# Reshaping a nanobody against a DUF1801 protein

Our target was the DUF1801 domain-containing protein from an Anaerolineales bacterium.

Target sequence, possibly a single domain: MIKKTKLTGTQEVELYIEETDHPLKNEIIALRKIILALDSDITEHIKWNAPSFCVNGEDRFTFKLNSPQAVDIVFHRGAKVKVMPEGRLIEDPNGLLKWATNDRAVATFTNMNAIQNNEFILTELIKEWKKVTA

Starting nanobody, numbered sequentially along the chain: EVQLVESGGGLVQPGGSLRLSCAASGFISKFAELSWVRQAPGKGLEWVSYIEFRGGEINYADSVKGRFTISRDNSKNTLYLQMNSLRAEDTASYYCAREGILPGYPDVWGQGTLVTVSS

Structure prediction before any mutation:
């Protein structure tokens, strides 16, 4: 085949996962499933060298995989510069998020047990982020 | 471990050509958005060119349009900048960069390669 066929967003992510040798590959797969299962309207593609998940075509949750020891989920409002909100966009009573700014925060997972133990909390945070950034 | 290494800079006469290379290691470059950024002596950073994941979107600064061509070879994990019709104002250190989520904040930078355009 000498001609490249355009991939769908899901096909891009599947290719990425097939090719990655990240030590936490199983955790990446698990977190991807959790995010996609939340709502059928969430789409995926590769952006910024990682799986990224979109709501209404806008990136909102993006993996950061630079460390071989962690899978980070960056909660954000996409690439466009926006007016900074006066306070953090959502409540985080369990402290799962580390906030970089009022509109950017990171959840960090280092193993499968951490994902399993925090799946409900993560799901609730994703729902709230999706709602307030719609 | 993640690295970008530029090469191909040097001294060239006005009207000449150079091809810059940027070798990526520690990541699969075909999944990345990559840029060439330059800094002329005593000046700030100028984004010269940008290539999107899988080559979908390509952008150039107005100052280089029609003269510079960005490309990449995914089988070699390498980004290129073909520079033609060089002018004295193209004299700068040229950096290869991997773009992050925040505009203007690449998450990986190369060390740079110097291009001097002088008669």
């Amino acid at each position: 085949m000498i001609k490249k066929t355009k991939l769908t967003g899901t096909q891009e992510v599947e290719l990425y996962i097939e090719e990655t040798d990240h030590p936490l590959k199983n955790e990446i797969i698990a977190l991807r499933k959790i995010i996609l299962a939340l709502d059928s309207d969430i789409t995926e593609h590769i952006k910024w060298n990682a799986p990224s998940f979109c709501v209404n075509g806008e990136d909102r949750f993006t993996f950061k995989l630079n460390s071989p020891q962690a899978v980070d989920i960056v909660f954000h409002r996409g690439a466009k510069v926006k007016v900074m909100p006066e306070g953090r966009l959502i409540e985080d009573p369990n402290g799962l998020l580390k906030w970089a700014t009022n509109d950017r925060a990171v959840a960090t997972f280092t193993n499968m047990n951490a994902i399993q133990n925090n799946e409900f909390i993560l799901t609730e945070l994703i729902k709230e982020w999706k709602k307030v950034t719609a | 471990e993640v690295q970008l290494v530029e090469s191909g800079g040097g001294l060239v006469q006005p009207g000449g050509s150079l091809r810059l290379s940027c070798a990526a290691s520690g990541f699969i470059s075909k999944f990345a958005e990559l840029s060439w950024v330059r800094q002329a002596p005593g000046k700030g950073l100028e984004w010269v060119s940008y290539i999107e994941f899988r080559g979908g979107e390509i952008n150039y600064a107005d100052s280089v349009k029609g003269r510079f061509t960005i490309s990449r070879d995914n089988s070699k994990n390498t980004l290129y900048l073909q520079m033609n019709s060089l002018r004295a104002e193209d004299t700068a250190s040229y950096y290869c960069a991997r773009e992050g989520i925040l505009p203007g904040y690449p998450d990986v930078w190369g060390q740079g390669t110097l291009v001097t355009v002088s008669s």

The structures and binding effects you will meet here were computed rather than measured, so take them as a model's plausible guesses.

## CDR3 and CDR1

We began with Ala32Val/Arg54Asn/Ile101Val/Pro103Leu. In the binder's CDR3, Ile101 sat among the target's Trp48, Thr62, Val74 and His76, and Pro103 rested on target Ala79. Binder Ala32 lay against target Asn49, and Arg54 grazed target Leu7. This mutant was predicted to bind worse than the starting design, which remained the incumbent. It could not be placed reliably on the target, so its contacts offered no explanation.

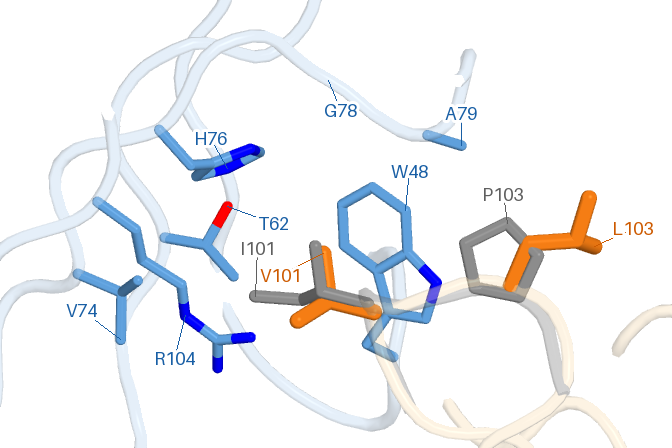
Ile101Val/Pro103Leu, overlaid on the earlier pose, with old side chains gray, new ones orange, and target residues including Trp48, Val74, His76 and Ala79 blue. These views use one predicted model apiece and draw its polar contacts as dashes; the discussion ignores those that don't recur across predictions.

Next came Phe27Thr/Ala32Ser in CDR1, where Phe27 brushed the target's Asn49 and Ala32 sat against it. Predicted affinity was lower, and the binding geometry became uncertain. Losing the aromatic ring may have loosened the loop, since position 27 often supports the fold of CDR1.

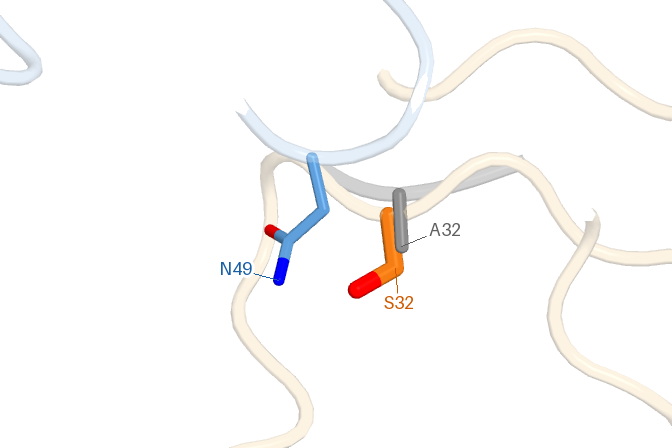
Ala32Ser beside the target's Asn49.

## The rim: CDR2 and CDR3

Gly55Asp/Pro106Tyr replaced two binder residues that had no lasting contact with the target. The pair was predicted to be beneficial and became the incumbent. Asp55 just reached target Lys4, Tyr106 stayed out of the interface, and binder Pro103 gained contact with target Lys80. A negative charge near a lysine could have helped, as could a shift in CDR3.

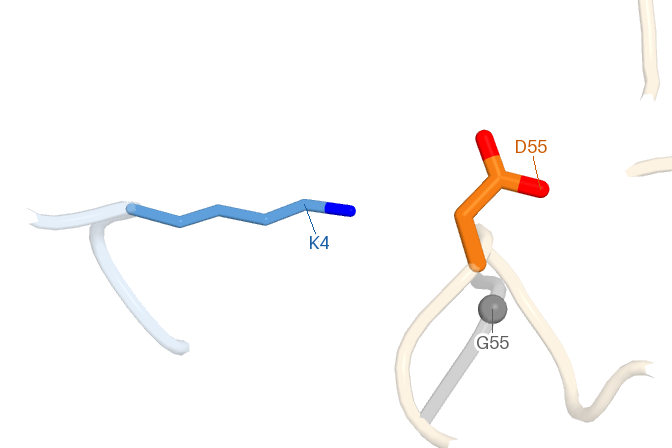
Gly55Asp and the target's Lys4.

On that background came Glu33Trp/Arg54Ile/Leu102Lys/Pro103Arg. Glu33 had hydrogen-bonded to the backbone of target Trp48, while Arg54 made a backbone hydrogen bond with target Lys4 and leaned on Leu7. Leu102 skimmed target Arg104, and Pro103 lay along the target's Ala79, Lys80 and Val81. The modelled interaction got much weaker, with no dependable arrangement of the complex. Tryptophan could not replace a carboxylate as a hydrogen-bond acceptor, which was one possible cause among several.

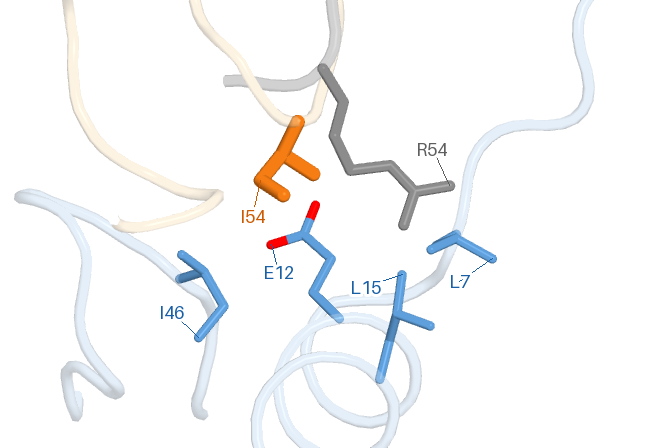
Arg54Ile, overlaid on the earlier pose, with target Leu7, Glu12, Leu15 and Ile46.

## Around the target's Trp48

Now consider Ile101Phe/Pro103Arg, which changed both the isoleucine in the target's Trp48 patch and the proline along target residues 79 to 81. Predicted binding was weaker. No clear binding mode emerged; perhaps a rigid ring fitted that patch less well than a compact, branched side chain.

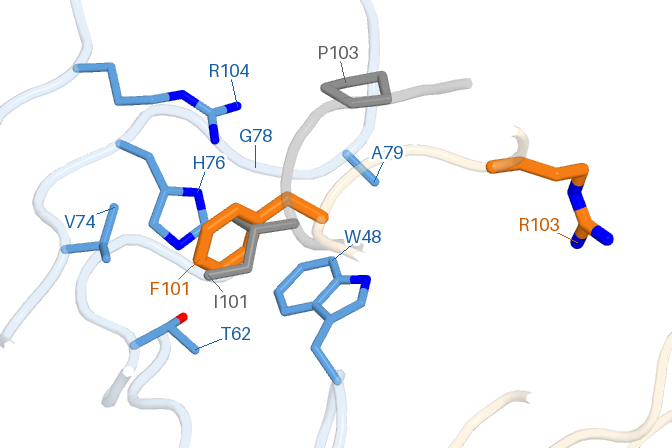
Ile101Phe/Pro103Arg with target Trp48, Val74, His76 and Ala79.

Lys30Arg/Glu33Asp/Ile101Phe/Pro103Arg repeated that pair and also altered Lys30, which formed a salt bridge with target Glu19, and Glu33, the partner of the target's Trp48 backbone. It was predicted to bind far worse than the incumbent, and its position was unresolved. Both additions preserved charge, but aspartate is a carbon shorter than glutamate and may have fallen short of that backbone.

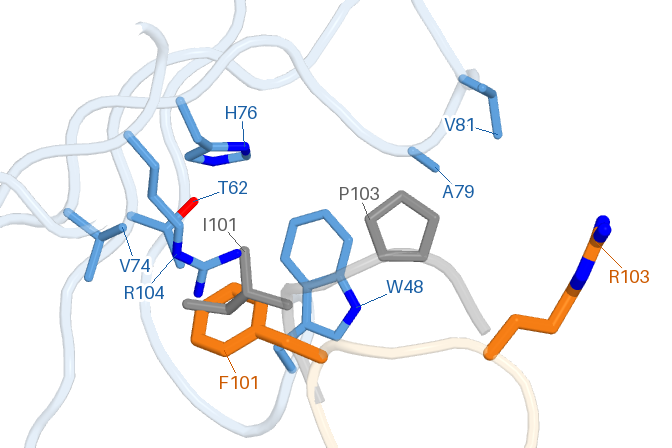
The Ile101Phe/Pro103Arg portion of this mutant, with target Trp48, His76, Ala79 and Val81.

What about Glu33Asp/Ile101Phe alone? Both original residues touched target Trp48, one by a hydrogen bond and one by packing. Predicted affinity was far lower, again without a trustworthy placement. The mutations at binder positions 30 and 103 were therefore unnecessary for a large loss; disturbing both holds on Trp48 seemed sufficient.

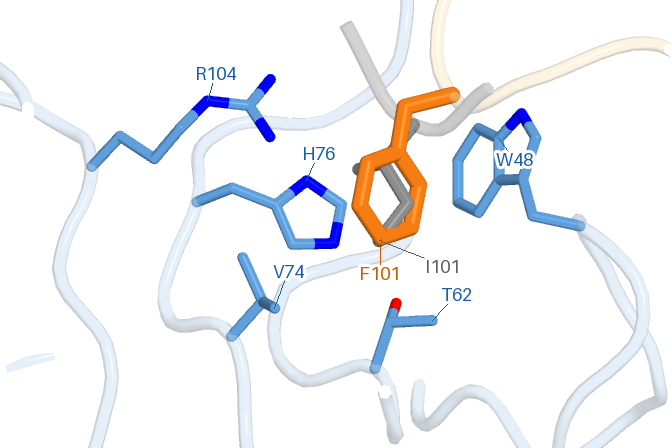
Ile101Phe among target Trp48, Thr62, Val74, His76 and Arg104.

## The Trp48 patch and its flanks

Arg54Phe/Pro103Phe put rings in place of the arginine by target Lys4 and Leu7 and the proline along target Ala79 to Val81. This was predicted to be strongly deleterious. There were no reliable new contacts to inspect, but losing a flexible charged group, or adding bulk at either flank, could have been responsible.

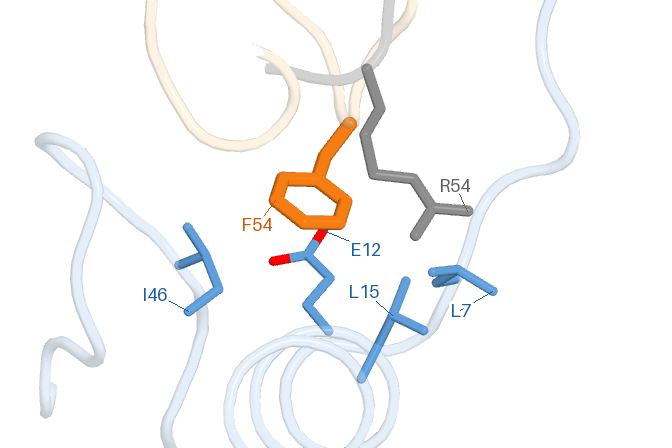
Arg54Phe with the target's Leu7, Glu12, Leu15 and Ile46.

Glu33Asp/Asp55Asn/Ile101Leu/Pro103Arg changed the same two partners of target Trp48, the aspartate near target Lys4 and the proline on target Ala79. Predicted binding was much weaker, and the nanobody found no convincing position. Three of these mutations looked conservative, yet they altered reach, charge and branching, any of which can matter in a close fit.

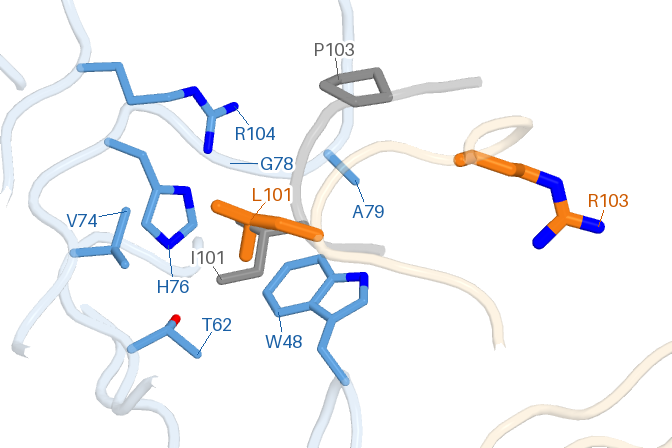
Ile101Leu/Pro103Arg with target Trp48, Thr62, Val74, His76 and Ala79.

Ala32Gln/Glu33Trp/Leu102Tyr/Pro103Glu enlarged the binder residues that met the target's Asn49, Trp48, Arg104 and the Ala79 stretch, respectively. The mutant was predicted to bind much worse. Its interface could not be defined, though crowding and the loss of Glu33's carboxylate were plausible causes.

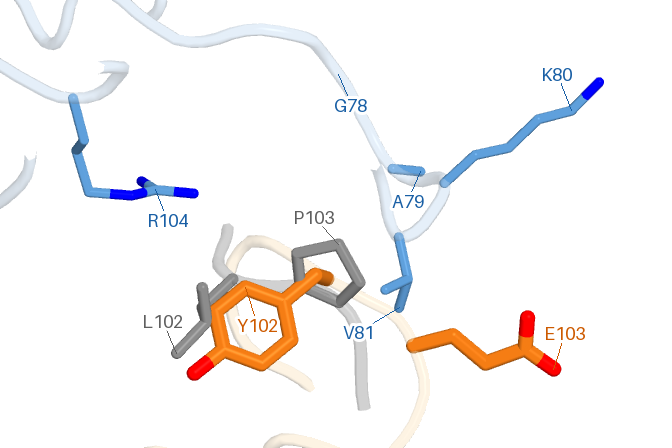
Leu102Tyr/Pro103Glu, overlaid on the earlier pose, with target Ala79, Lys80, Val81 and Arg104.

Glu99Tyr/Ile101Tyr replaced two CDR3 residues that both lay against target Trp48. The modelled interaction got weaker, leaving the orientation in doubt. You might expect tyrosines to pair well with a tryptophan, but stacking takes room and the proper angle, which this loop may not have offered.

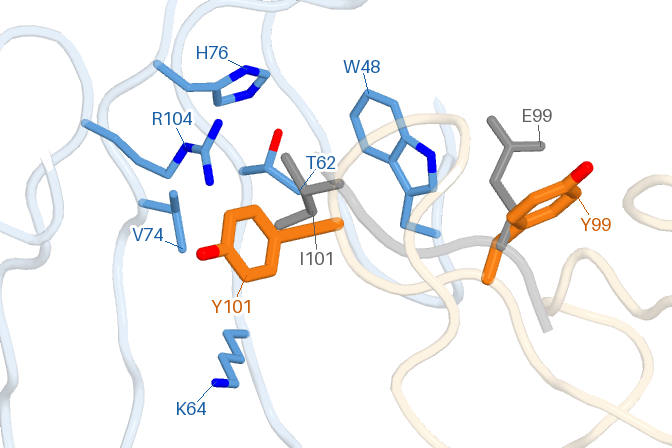
Glu99Tyr/Ile101Tyr with target Trp48, Thr62, Lys64, Val74 and His76.

## The end of CDR2 and the tip of CDR3

In Ile58Thr/Pro103Arg, the old isoleucine had no persistent target contact, while the proline lay along target Ala79 to Val81. Predicted affinity was higher, and both mutations joined Gly55Asp/Pro106Tyr in the incumbent. Thr58 stayed clear of the target. Arg103 rested on target Ala79 and formed a backbone-to-backbone hydrogen bond with it, perhaps because it had the amide hydrogen that proline lacks. Meanwhile binder Arg54 traded target Leu7 for a salt bridge with Glu12 and a hydrogen bond to His45. Either development could have helped, and the result cast suspicion on phenylalanine in the earlier Ile101Phe/Pro103Arg.

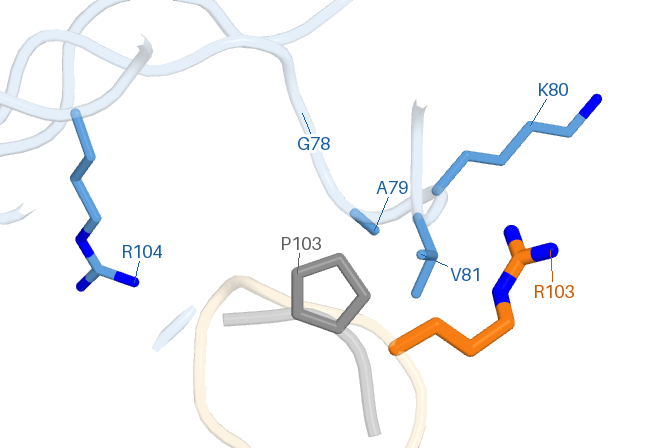
Pro103Arg beside the target's Gly78, Ala79, Lys80 and Val81.

Glu57Asp/Ile101Phe followed, shortening a residue that only grazed target Lys6 and enlarging the one in the target's Trp48 patch. It was predicted to bind far worse, with no well-defined complex. Given how little Glu57 touched, phenylalanine seemed the likelier cause.

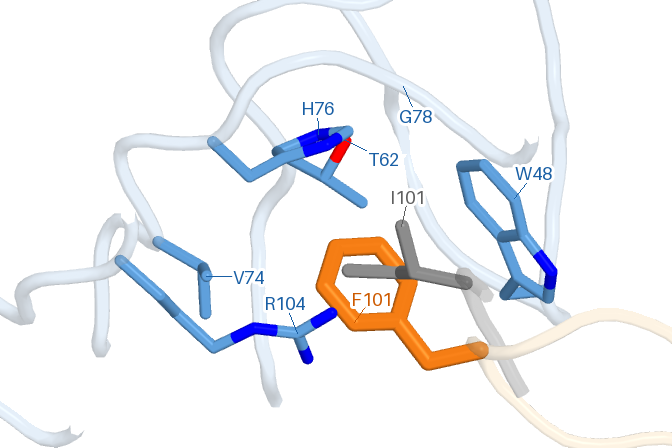
Ile101Phe with target Trp48, Thr62, Val74, His76 and Gly78.

## CDR1, CDR3 and the target's Asn49

Then came Ser29Phe/Lys30Arg/Ala32Ser/Arg103Gly. Ser29 had no regular partner on the target, Lys30 paired with target Glu19, Ala32 lay on target Asn49, and Arg103 held target Ala79. Predicted binding was much stronger, and all four mutations were carried forward.

Arg30 kept the salt bridge, Ser32 only brushed Asn49, and neither Phe29 nor Gly103 held on to the target. However, binder Ile28 gained packing against the target's Tyr16 and Thr20 and a backbone hydrogen bond with Asn49. Binder Phe31 gave up its packing on target Glu19 and Asn49, and its backbone-to-backbone bond with the latter. CDR1 may have settled more favorably along the target's helix, or glycine may have relaxed CDR3, but the contacts did not fully explain so large a gain.

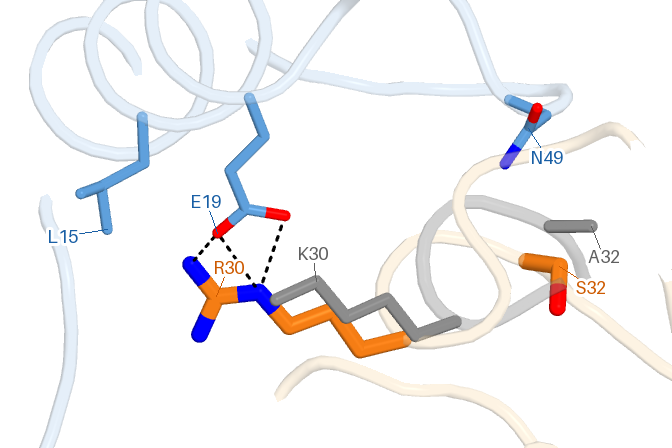
Lys30Arg/Ala32Ser with target Leu15, Glu19 and Asn49.

Ile101Phe/Gly104Asp was made on this new incumbent, where Ile101 touched target Trp48, Val74 and His76, and Gly104 had no stable partner. The pair was predicted to be deleterious. Phe101 kept those contacts and added target Thr62 and Arg104, while binder Asp104 lightly touched that same arginine. The binder's Asp55, Glu99 and Leu102 also gained contacts. But binder Ile28 and Phe31 lost their backbone hydrogen bonds with target Asn49, and binder Glu33 lost its bond to the target's Trp48 backbone. The larger ring may have bought extra packing at the cost of those well-placed bonds.

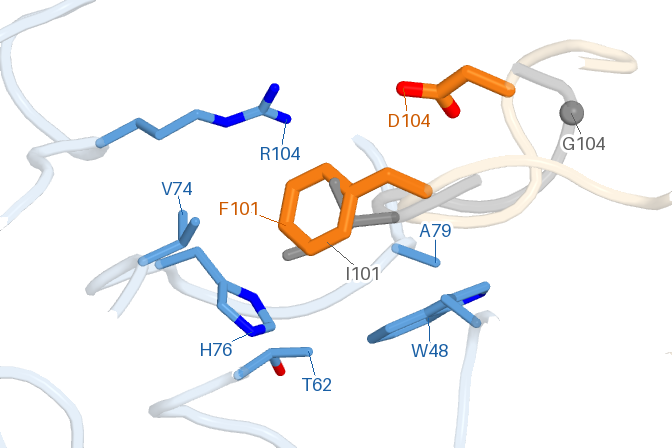
Ile101Phe/Gly104Asp with target Trp48, Thr62, Val74, His76 and Arg104.

## The whole interface

The best design was therefore Ser29Phe/Lys30Arg/Ala32Ser/Gly55Asp/Ile58Thr/Pro103Gly/Pro106Tyr. It was predicted to bind far better than the start, with moderate confidence in the modelled interface.

Final nanobody: EVQLVESGGGLVQPGGSLRLSCAASGFIFRFSELSWVRQAPGKGLEWVSYIEFRDGETNYADSVKGRFTISRDNSKNTLYLQMNSLRAEDTASYYCAREGILGGYYDVWGQGTLVTVSS

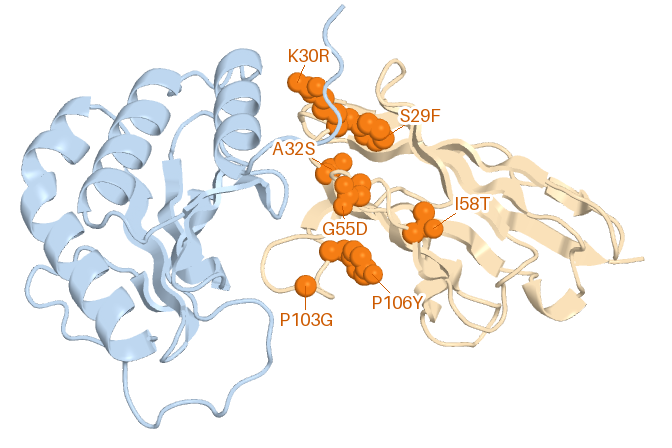
The final complex, with the target pale blue, the binder pale orange and side chains that differ from the start as orange spheres.

So what did this target want? At the center, the predictions favored a compact, branched Ile101 against target Trp48, Val74 and His76, with Glu33 long enough to reach the Trp48 backbone. Nearby, binder Glu99 also lay on Trp48, and binder Arg98 hydrogen-bonded to target Asn49 and Asn66.

Along the target's helix and Ile46, the favored design placed hydrophobic Ile28, Phe31 and Phe53. Complementary charges surrounded them: Arg30 with target Glu19, Arg54 with target Glu12, and Asp55 with target Lys6.

The predictions argued against replacing binder Glu33, Arg54 or Ile101. Every mutant that did so fared worse, even with similar side chains, although none of these mutations was tested alone. They favored keeping those anchors and varying their surroundings, including binder position 103, where both arginine and glycine appeared in improved designs.